# Shaping an antibody interface against McjB

Our target is the microcin J25-processing protein McjB C-terminal domain-containing protein.

Target sequence: MTTEQVLAHRPSRLGRRLTVLAVVAFARVLAHRSPDLICRVLRRISRGARPATRQEAAAARRDTVANSAFCAGPVGCLPRSIATALLCRQRGAWPDWVAGVRRHPPFGAHAWVEVDGVAVDEPYPDGFHIPMLTVRSPSR

Starting antibody Fv, numbered sequentially along each chain: VH: QVQLVQSGAEVKKPGASVKVSCKAFGYTSTVYNIHWVRQAPGQGLEWVGWIAIGTGYTNYAQKFQGRVTMTRDTSISTAYMELSRLRSDDTAVYYCARADLFFGSPFAMDYWGQGTMVTVSS VL: DIQMTQSPSSVSASVGDRVTIACRASQSIGSYLNWYQQRPGKAPQLLIYAASNLYSGVPSRFSGSGSGTDFTLTINSLQPEDFATYYCQQQYDYPLTFGGGTKLEIK

A model of the two together, with the target as the first chain:
């Protein structure tokens, strides 16, 4: 839009990039843990957050994908979803974090974030995955 | 220790309903799924359906669609299966079994309840 | 529905023997197959998941192999506690289906 919007839009890109890389590293470590531990950690971190907007969650997801080839890749959905939620948390917000299984063969696990019950930037049609566990945004 | 404890045996007349419970111990029930599998006397295993405990999503074998309802109460870590319009060929032991989303797959059943005998006598 | 055919339906064997049990799917199911053991009067127990992965706590004398339509459960050096009925189960598509079972008896 205007030059003023561009200039006011962005603080240091290096600082943001370093933050995203740190969050992705943590998300990748957590993704190797049991579902019970993952959910317990995410529930604790989500306490006190406001619901994320779709725009916030989408921006967090884009930052994750742009700064991690692993999270952009075919086996990176779990750390990607965790990192997306954590980046929202750093701005005081929480999207719904969801994990589930494909509805039809081959039955594989998938993890994503939702805002207002709608998946954020997932390439799949509605109902492609069956949700099985959720760490919801806290109510205000 | 992980354990699933089911409700006791039931004797029913044809046309009645039965509701079997399955209480989970030793793990966080909302992170797992519960399958229901039955075994008629002297016969093999037959899958009835499953419920995702965390979300309440269900999928039933077509054979039971319209007669079975699976529910849960997460506050007491308990899953339920209700089968209506009972027939004599519904006589079986009904098992609940858990499955993990990430390990093994949502369809590998690692821990089973002790079974609940349901007898439907005409 | 995907039909699972087990063979043999029963087998007699002695402690120390090696036994193989076959399971055939009516269509390709990749490696989406599990094996269970059921002792008389007891609930089934998971032995093998995803065709070849040994479930935690299961003795190493059990192994699974195969993919596509043909699968095998092998028990090396049978022990007295292994006399039970064995079921394969496909997890490829709804409804989940089990084989008819293989009863392993002492003799």
């Amino acid at each position: 839009m205007t030059t003023e919007q561009v200039l006011a839009h962005r603080p240091s890109r290096l600082g943001r990039r370093l933050t995203v890389l740190a969050v992705v590293a943590f998300a990748r470590v957590l993704a190797h843990r049991s579902p019970d531990l993952i959910c317990r950690v995410l529930r604790r971190i989500s306490r006190g957050a406001r619901p994320a907007t779709r725009q916030e969650a989408a921006a967090a997801r884009r930052d994750t994908v742009a700064n991690s080839a692993f999270c952009a890749g075919p086996v990176g959905c779990l750390p990607r979803s965790i990192a997306t939620a954590l980046l929202c948390r750093q701005r005081g917000a929480w999207p719904d974090w969801v994990a589930g299984v494909r509805r039809h063969p081959p039955f594989g696990a998938h993890a994503w974030v939702e805002v207002d019950g709608v998946a954020v930037d997932e390439p799949y049609p509605d109902g492609f995955h069956i949700p099985m566990l959720t760490v919801r945004s806290p109510s205000r | 220790q992980v354990q699933l404890v089911q409700s006791g045996a039931e004797v029913k007349k044809p046309g009645a309903s039965v509701k079997v419970s399955c209480k989970a111990f030793g793990y966080t029930s909302t992170v797992y799924n519960i399958h229901w599998v039955r075994q008629a006397p002297g016969q093999g295993l037959e899958w009835v359906g499953w419920i995702a405990i965390g979300t309440g999503y269900t999928n039933y074998a077509q054979k039971f669609q319209g007669r079975v309802t699976m529910t849960r109460d997460t506050s007491i870590s308990t899953a339920y299966m209700e089968l209506s319009r009972l027939r004599s060929d519904d006589t079986a032991v009904y098992y609940c079994a858990r499955a993990d989303l990430f390990f093994g797959s949502p369809f590998a059943m690692d821990y089973w309840g002790q079974g609940t005998m349901v007898t439907v006598s005409s | 529905d995907i039909q699972m055919t087990q063979s043999p339906s029963s087998v007699s064997a002695s402690v120390g023997d090696r036994v193989t049990i076959a399971c055939r799917a009516s269509q390709s199911i990749g490696s989406y197959l599990n094996w269970y053991q059921q002792r008389p009067g007891k609930a089934p127990q998971l032995l093998i998941y995803a065709a070849s992965n040994l479930y935690s706590g299961v003795p190493s004398r059990f192994s699974g192999s195969g993919s596509g339509t043909d699968f095998t459960l092998t028990i090396n050096s049978l022990q007295p506690e292994d006399f039970a009925t064995y079921y394969c189960q496909q997890q490829y598509d709804y409804p989940l289906t089990f084989g008819g079972g293989t009863k392993l008896e002492i003799k």

Nothing here comes from an experiment: the structures are computed, and so is every binding outcome.

## Trial 1

We begin with heavy-chain Gly54→Asn, which is predicted to weaken binding. The glycine, in CDR-H2, only grazes target Met132. Asparagine rests against target Leu133 and hydrogen-bonds to the backbone of Thr134. Meanwhile, heavy-chain Thr55 loses its packing on target Pro131, and heavy-chain Phe102 leaves target Ala109. Those losses may outweigh the gains. The starting design remains the current lead.

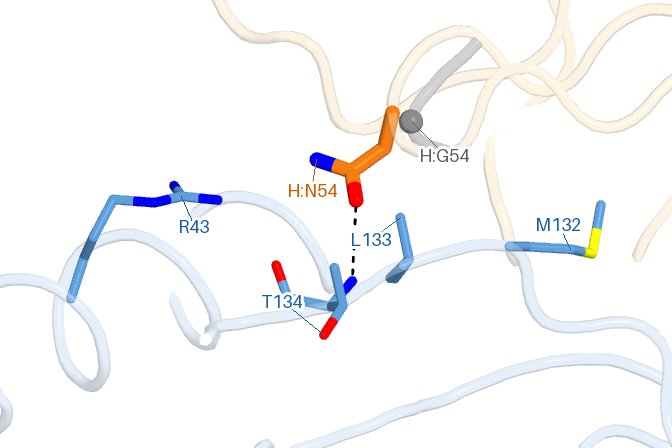
Heavy-chain Gly54→Asn, with the old residue in gray, the new one in orange, and target Arg43, Met132, Leu133 and Thr134 in blue. In every panel, a dashed line is a polar contact in that particular model; the text counts only contacts that most of the models share.

## Trial 2

Next, heavy-chain Val31→Leu/Asn33→Glu is predicted to weaken binding sharply. Both positions lie in CDR-H1, where valine meets target Pro35 and Asp36, and asparagine meets target Met132. The variant cannot be placed reliably, so we have no new contacts to read. A charge beside methionine could be costly, but so could the bulkier leucine.

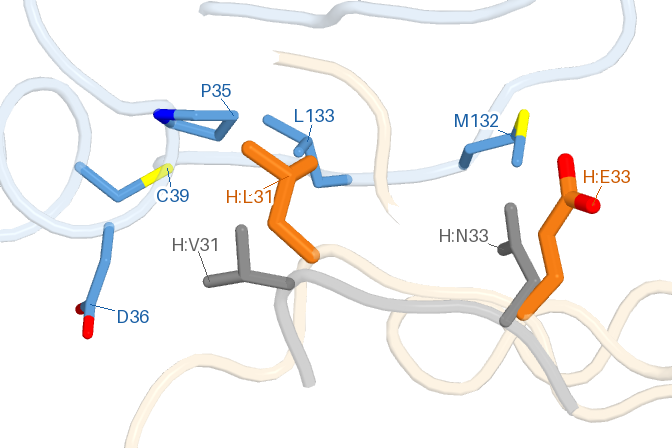
Heavy-chain Val31→Leu/Asn33→Glu, overlaid on the earlier pose, with target Pro35, Asp36 and Met132.

## Trial 3

With heavy-chain Tyr57→Phe/Phe107→Met, predicted binding weakens greatly. Tyr57, in CDR-H2, hydrogen-bonds to target Arg103 and leans on Ile130. Heavy-chain Phe107, in CDR-H3, meets the target's own Phe107. The variant's position is too uncertain to interpret, though we can see what is removed: a bonding hydroxyl and an aromatic ring. Either might matter.

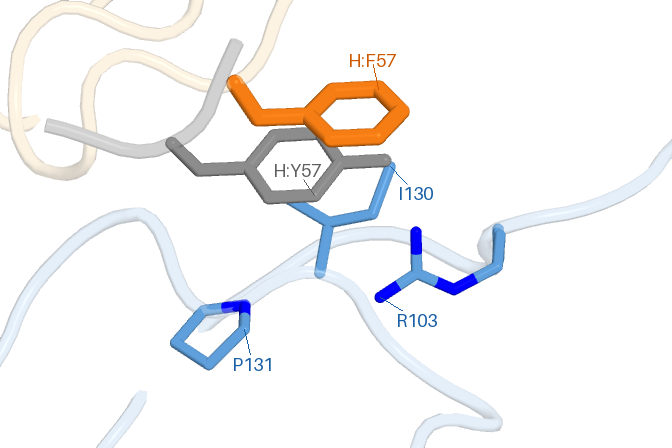
Heavy-chain Tyr57→Phe beside target Arg103, Ile130 and Pro131.

## Trial 4

Now take heavy-chain Phe102→Trp/Phe107→Ile, a pair predicted to strengthen binding substantially. In CDR-H3, Phe102 sits against target Pro35, Ala99 and Ala109. Tryptophan keeps the first two and trades Ala109 for Leu78 and Leu133, while heavy-chain Ile107 still meets target Phe107.

The antibody also shifts. Heavy-chain Trp50, for example, moves from target Met132 to target Phe107, and heavy-chain Tyr57 now packs against target Arg103. Tryptophan's larger ring plausibly fills its hydrophobic patch better, but we cannot divide the credit. Both mutations enter the current lead.

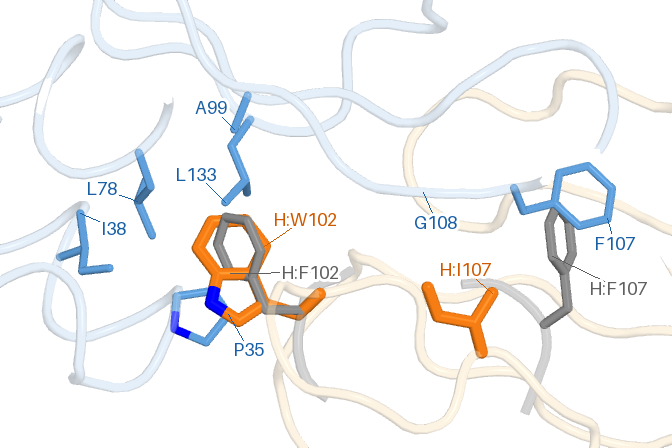
Heavy-chain Phe102→Trp/Phe107→Ile among target Pro35, Leu78, Ala99, Phe107 and Leu133.

## Trial 5

Heavy-chain Tyr27→Lys/light-chain Asp93→Ser is predicted to strengthen binding. Position 27, in CDR-H1, has no lasting contact with the target before or after, and position 93, in CDR-L3, only brushes target Pro105 either way. The pair makes the antibody's net charge more positive, but the contacts do not explain the result. We carry both forward.

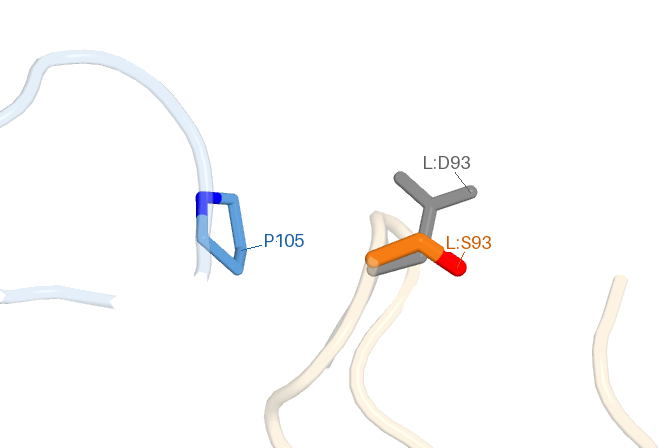
Light-chain Asp93→Ser near target Pro105.

## Trial 6

For heavy-chain Val31→Ala/light-chain Leu96→Lys, the prediction is much weaker binding. In the current lead, Val31 lies against target Met132 and Leu133, whereas alanine meets Pro35 and Leu133. Leu96, in CDR-L3, presses on target Phe107, which lysine hardly reaches. Heavy-chain Trp50 loses that ring too. New hydrogen bonds form elsewhere, apparently without compensating. Lysine's charge may suit this nonpolar spot poorly, although the alanine could contribute.

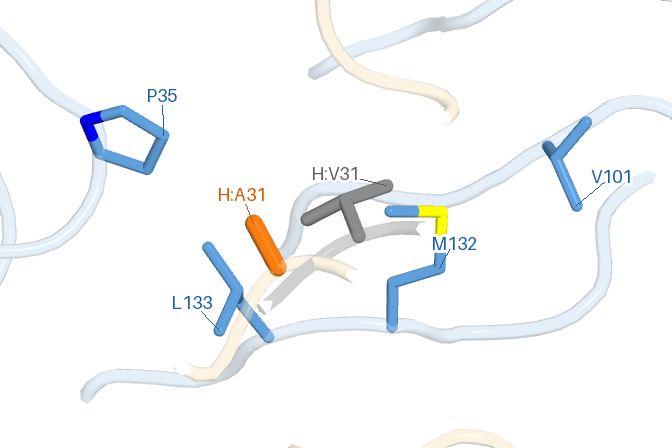
Heavy-chain Val31→Ala with target Pro35, Val101, Met132 and Leu133.

## Trial 7

Heavy-chain Trp102→Phe/light-chain Tyr94→Arg is predicted to weaken binding severely. Where tryptophan spans target Pro35, Leu78, Ala99 and Leu133, phenylalanine just skims Ala109. Tyr94, in CDR-L3, hydrogen-bonds to the backbone of target Arg103 and lies along His104, Pro105 and Phe107. Arginine keeps only Pro105. The pose shifts as well, and heavy-chain Ile107 leaves target Phe107. Loosening two separate patches together may explain the size of the loss.

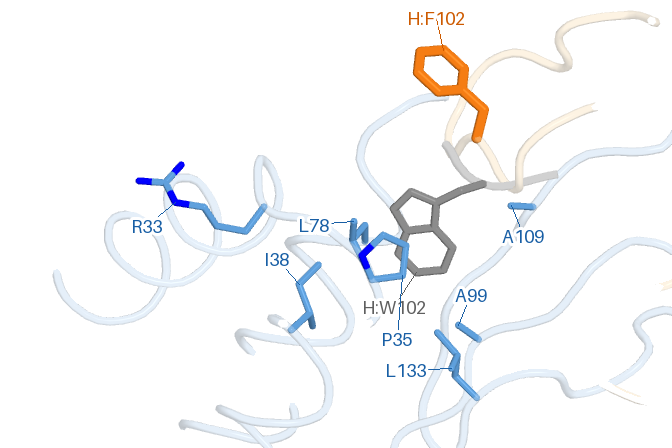
Heavy-chain Trp102→Phe with target Pro35, Leu78, Ala99, Ala109 and Leu133.

## Trial 8

Combine heavy-chain Ser29→Leu/Trp102→Val, and binding is predicted to weaken. Ser29, in CDR-H1, scarcely touches target Pro35, while Leu29 hydrogen-bonds through its backbone to target Asp36. Heavy-chain Tyr32 gains contacts too. Valine, however, gives up tryptophan's whole patch for a glancing contact with target Ala109, and is probably too short to cover that surface.

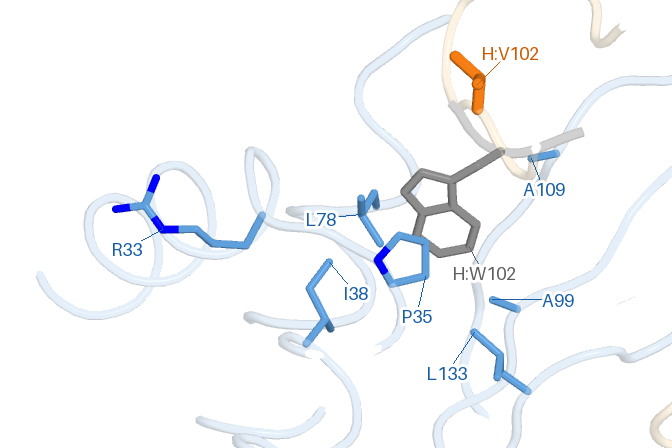
Heavy-chain Trp102→Val with target Pro35, Leu78, Ala99, Ala109 and Leu133.

## Trial 9

Heavy-chain Phe103→Lys/light-chain Tyr32→Asn brings a large predicted weakening of binding. Phe103, in CDR-H3, nestles against target Cys77, Leu78, Ala109, His110 and Ala111, whereas lysine finds no stable partner. In CDR-L1, Tyr32 rests on target Pro106, which asparagine only grazes. Aromatic rings offer broad faces to proline and other nonpolar side chains, so both mutations probably cost something.

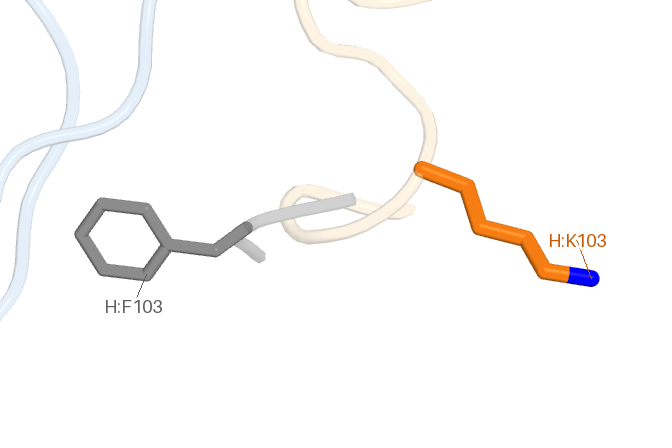
Heavy-chain Phe103→Lys, with the old binder overlaid on the new pose and no target residue near enough to draw.

## Trial 10

On its own, heavy-chain Trp50→Phe is predicted to weaken binding. This CDR-H2 tryptophan bridges target Phe107 and Ile130, and the smaller ring holds only the former. With a single mutation, our inference is cleaner: the position seems to need tryptophan's reach as well as an aromatic face.

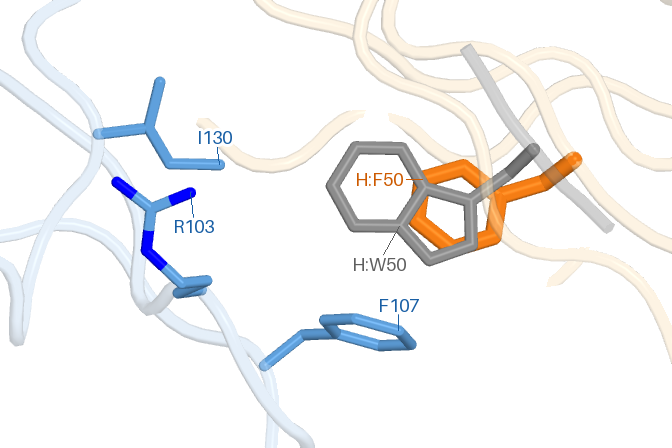
Heavy-chain Trp50→Phe beside target Arg103, Phe107 and Ile130.

## Trial 11

We turn to heavy-chain Thr30→Lys/Trp102→Val, which is predicted to weaken binding. Thr30, in CDR-H1, hydrogen-bonds to target Asp36. You might expect lysine to form a salt bridge there, but it only brushes Asp36 and Met132. Valine again surrenders tryptophan's contacts. Gains elsewhere, including a backbone hydrogen bond between heavy-chain Ile107 and target Phe107, seem insufficient.

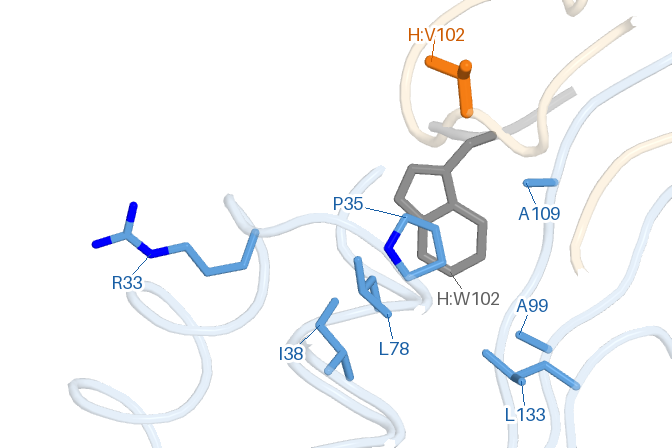
Heavy-chain Trp102→Val amid target Pro35, Leu78, Ala99, Ala109 and Leu133.

## Trial 12

Heavy-chain Ala52→Leu is predicted to strengthen binding. From CDR-H2, alanine reaches only target Met132. Leucine keeps that contact and adds target Val101 and Ile130. All three are hydrophobic, so the longer side chain likely fills spare room among them. This variant becomes the current lead.

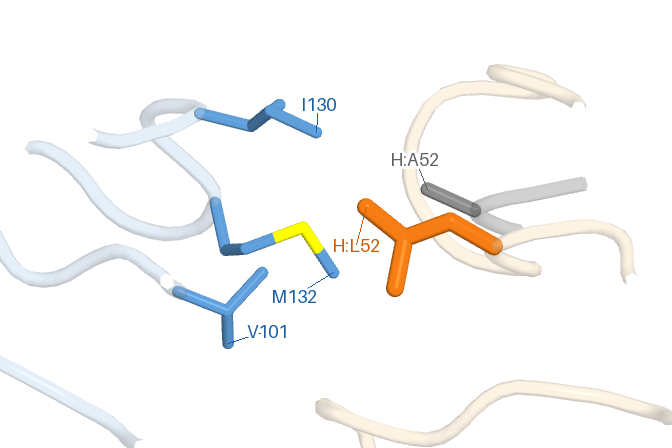
Heavy-chain Ala52→Leu with target Val101, Ile130 and Met132.

## Trial 13

At the same position, heavy-chain Leu52→Trp is predicted to weaken binding. Tryptophan retains target Val101 and Met132 but loses Ile130. Farther away, heavy-chain Val31 picks up target Pro35, while light-chain Leu96 loses target Phe107. Alanine appears too small here, and tryptophan too bulky or rigid. We keep leucine.

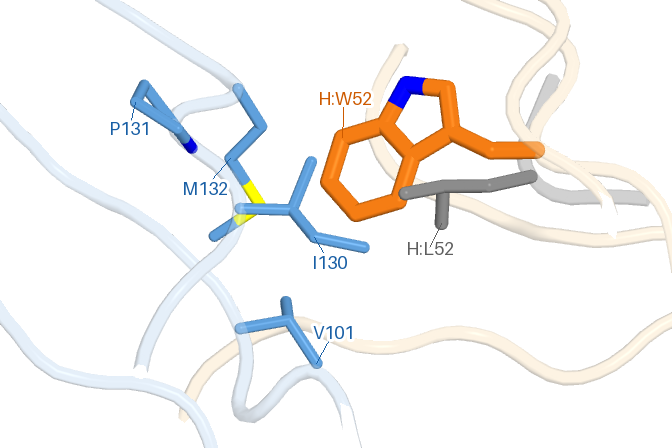
Heavy-chain Leu52→Trp with target Val101, Ile130, Pro131 and Met132.

## Trial 14

Heavy-chain Val31→Phe/light-chain Tyr94→Ala leaves predicted binding essentially unchanged. Phenylalanine keeps valine's contacts with target Met132 and Leu133 and extends to Ala99, Gly100, Val101 and Ala109. Alanine forfeits tyrosine's hydrogen bond and loop packing, retaining just a faint touch on target Pro105. A gain may be cancelling a loss, though neither mutation is tried alone. The current lead stands.

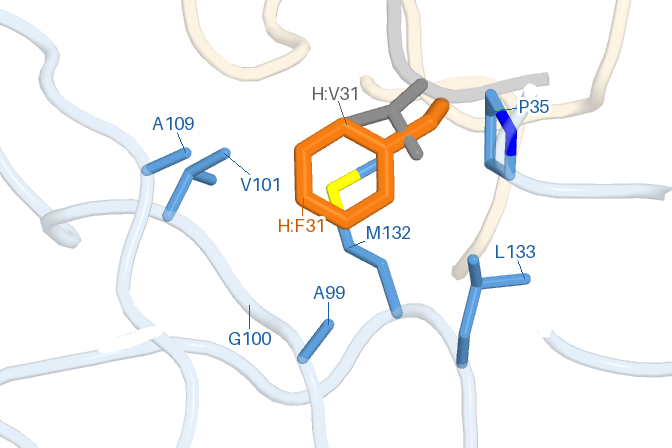
Heavy-chain Val31→Phe with target Ala99, Gly100, Val101, Ala109, Met132 and Leu133.

## What this target asks of a binder

The best design overall comes from trial 12 and is predicted to bind far more strongly than the start. It carries heavy-chain Tyr27→Lys/Ala52→Leu/Phe102→Trp/Phe107→Ile and light-chain Asp93→Ser, and its interface is modelled with confidence.

Final sequence: VH: QVQLVQSGAEVKKPGASVKVSCKAFGKTSTVYNIHWVRQAPGQGLEWVGWILIGTGYTNYAQKFQGRVTMTRDTSISTAYMELSRLRSDDTAVYYCARADLWFGSPIAMDYWGQGTMVTVSS VL: DIQMTQSPSSVSASVGDRVTIACRASQSIGSYLNWYQQRPGKAPQLLIYAASNLYSGVPSRFSGSGSGTDFTLTINSLQPEDFATYYCQQQYSYPLTFGGGTKLEIK

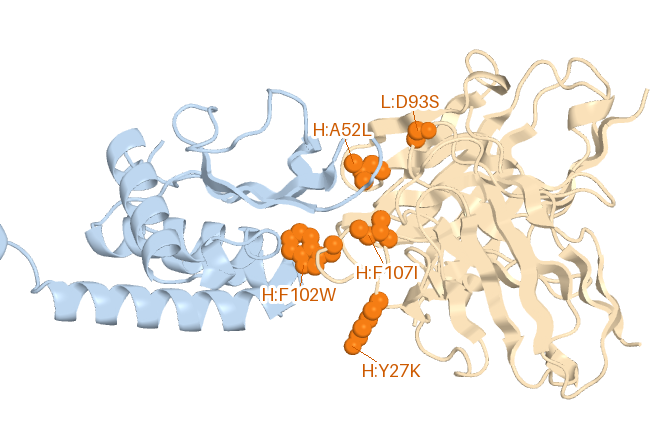
The final complex, with the target in pale blue, the binder in pale orange, and side chains that differ from the start as orange spheres.

So what do the predictions favor? Mostly, they favor hydrophobic side chains sized to their sites. In CDR-H3, that means large aromatics: heavy-chain Trp102 across target Pro35, Leu78, Ala99 and Leu133, and heavy-chain Phe103 against target Cys77, Leu78 and the strand from Ala109 to Ala111. That evidence comes from paired mutations. In CDR-H2, single mutations support heavy-chain Trp50 by target Phe107, and a medium-sized heavy-chain Leu52 among target Val101, Ile130 and Met132.

The target loop from Arg103 to Phe107 is held in the models by tyrosines, namely heavy-chain Tyr57 and light-chain Tyr32, Tyr92 and Tyr94, along with the nonpolar heavy-chain Ile107 and light-chain Leu96. Losing light-chain Tyr94 appears tolerable when heavy-chain position 31 also becomes phenylalanine.

The predictions argue against shrinking heavy-chain Trp50 or Trp102, or overfilling heavy-chain position 52. They also disfavor the paired variants that put a charge at heavy-chain positions 33 or 103, or light-chain positions 94 or 96. And be wary of trading packing for a new hydrogen bond, because variants here that make that exchange are repeatedly predicted to bind more weakly.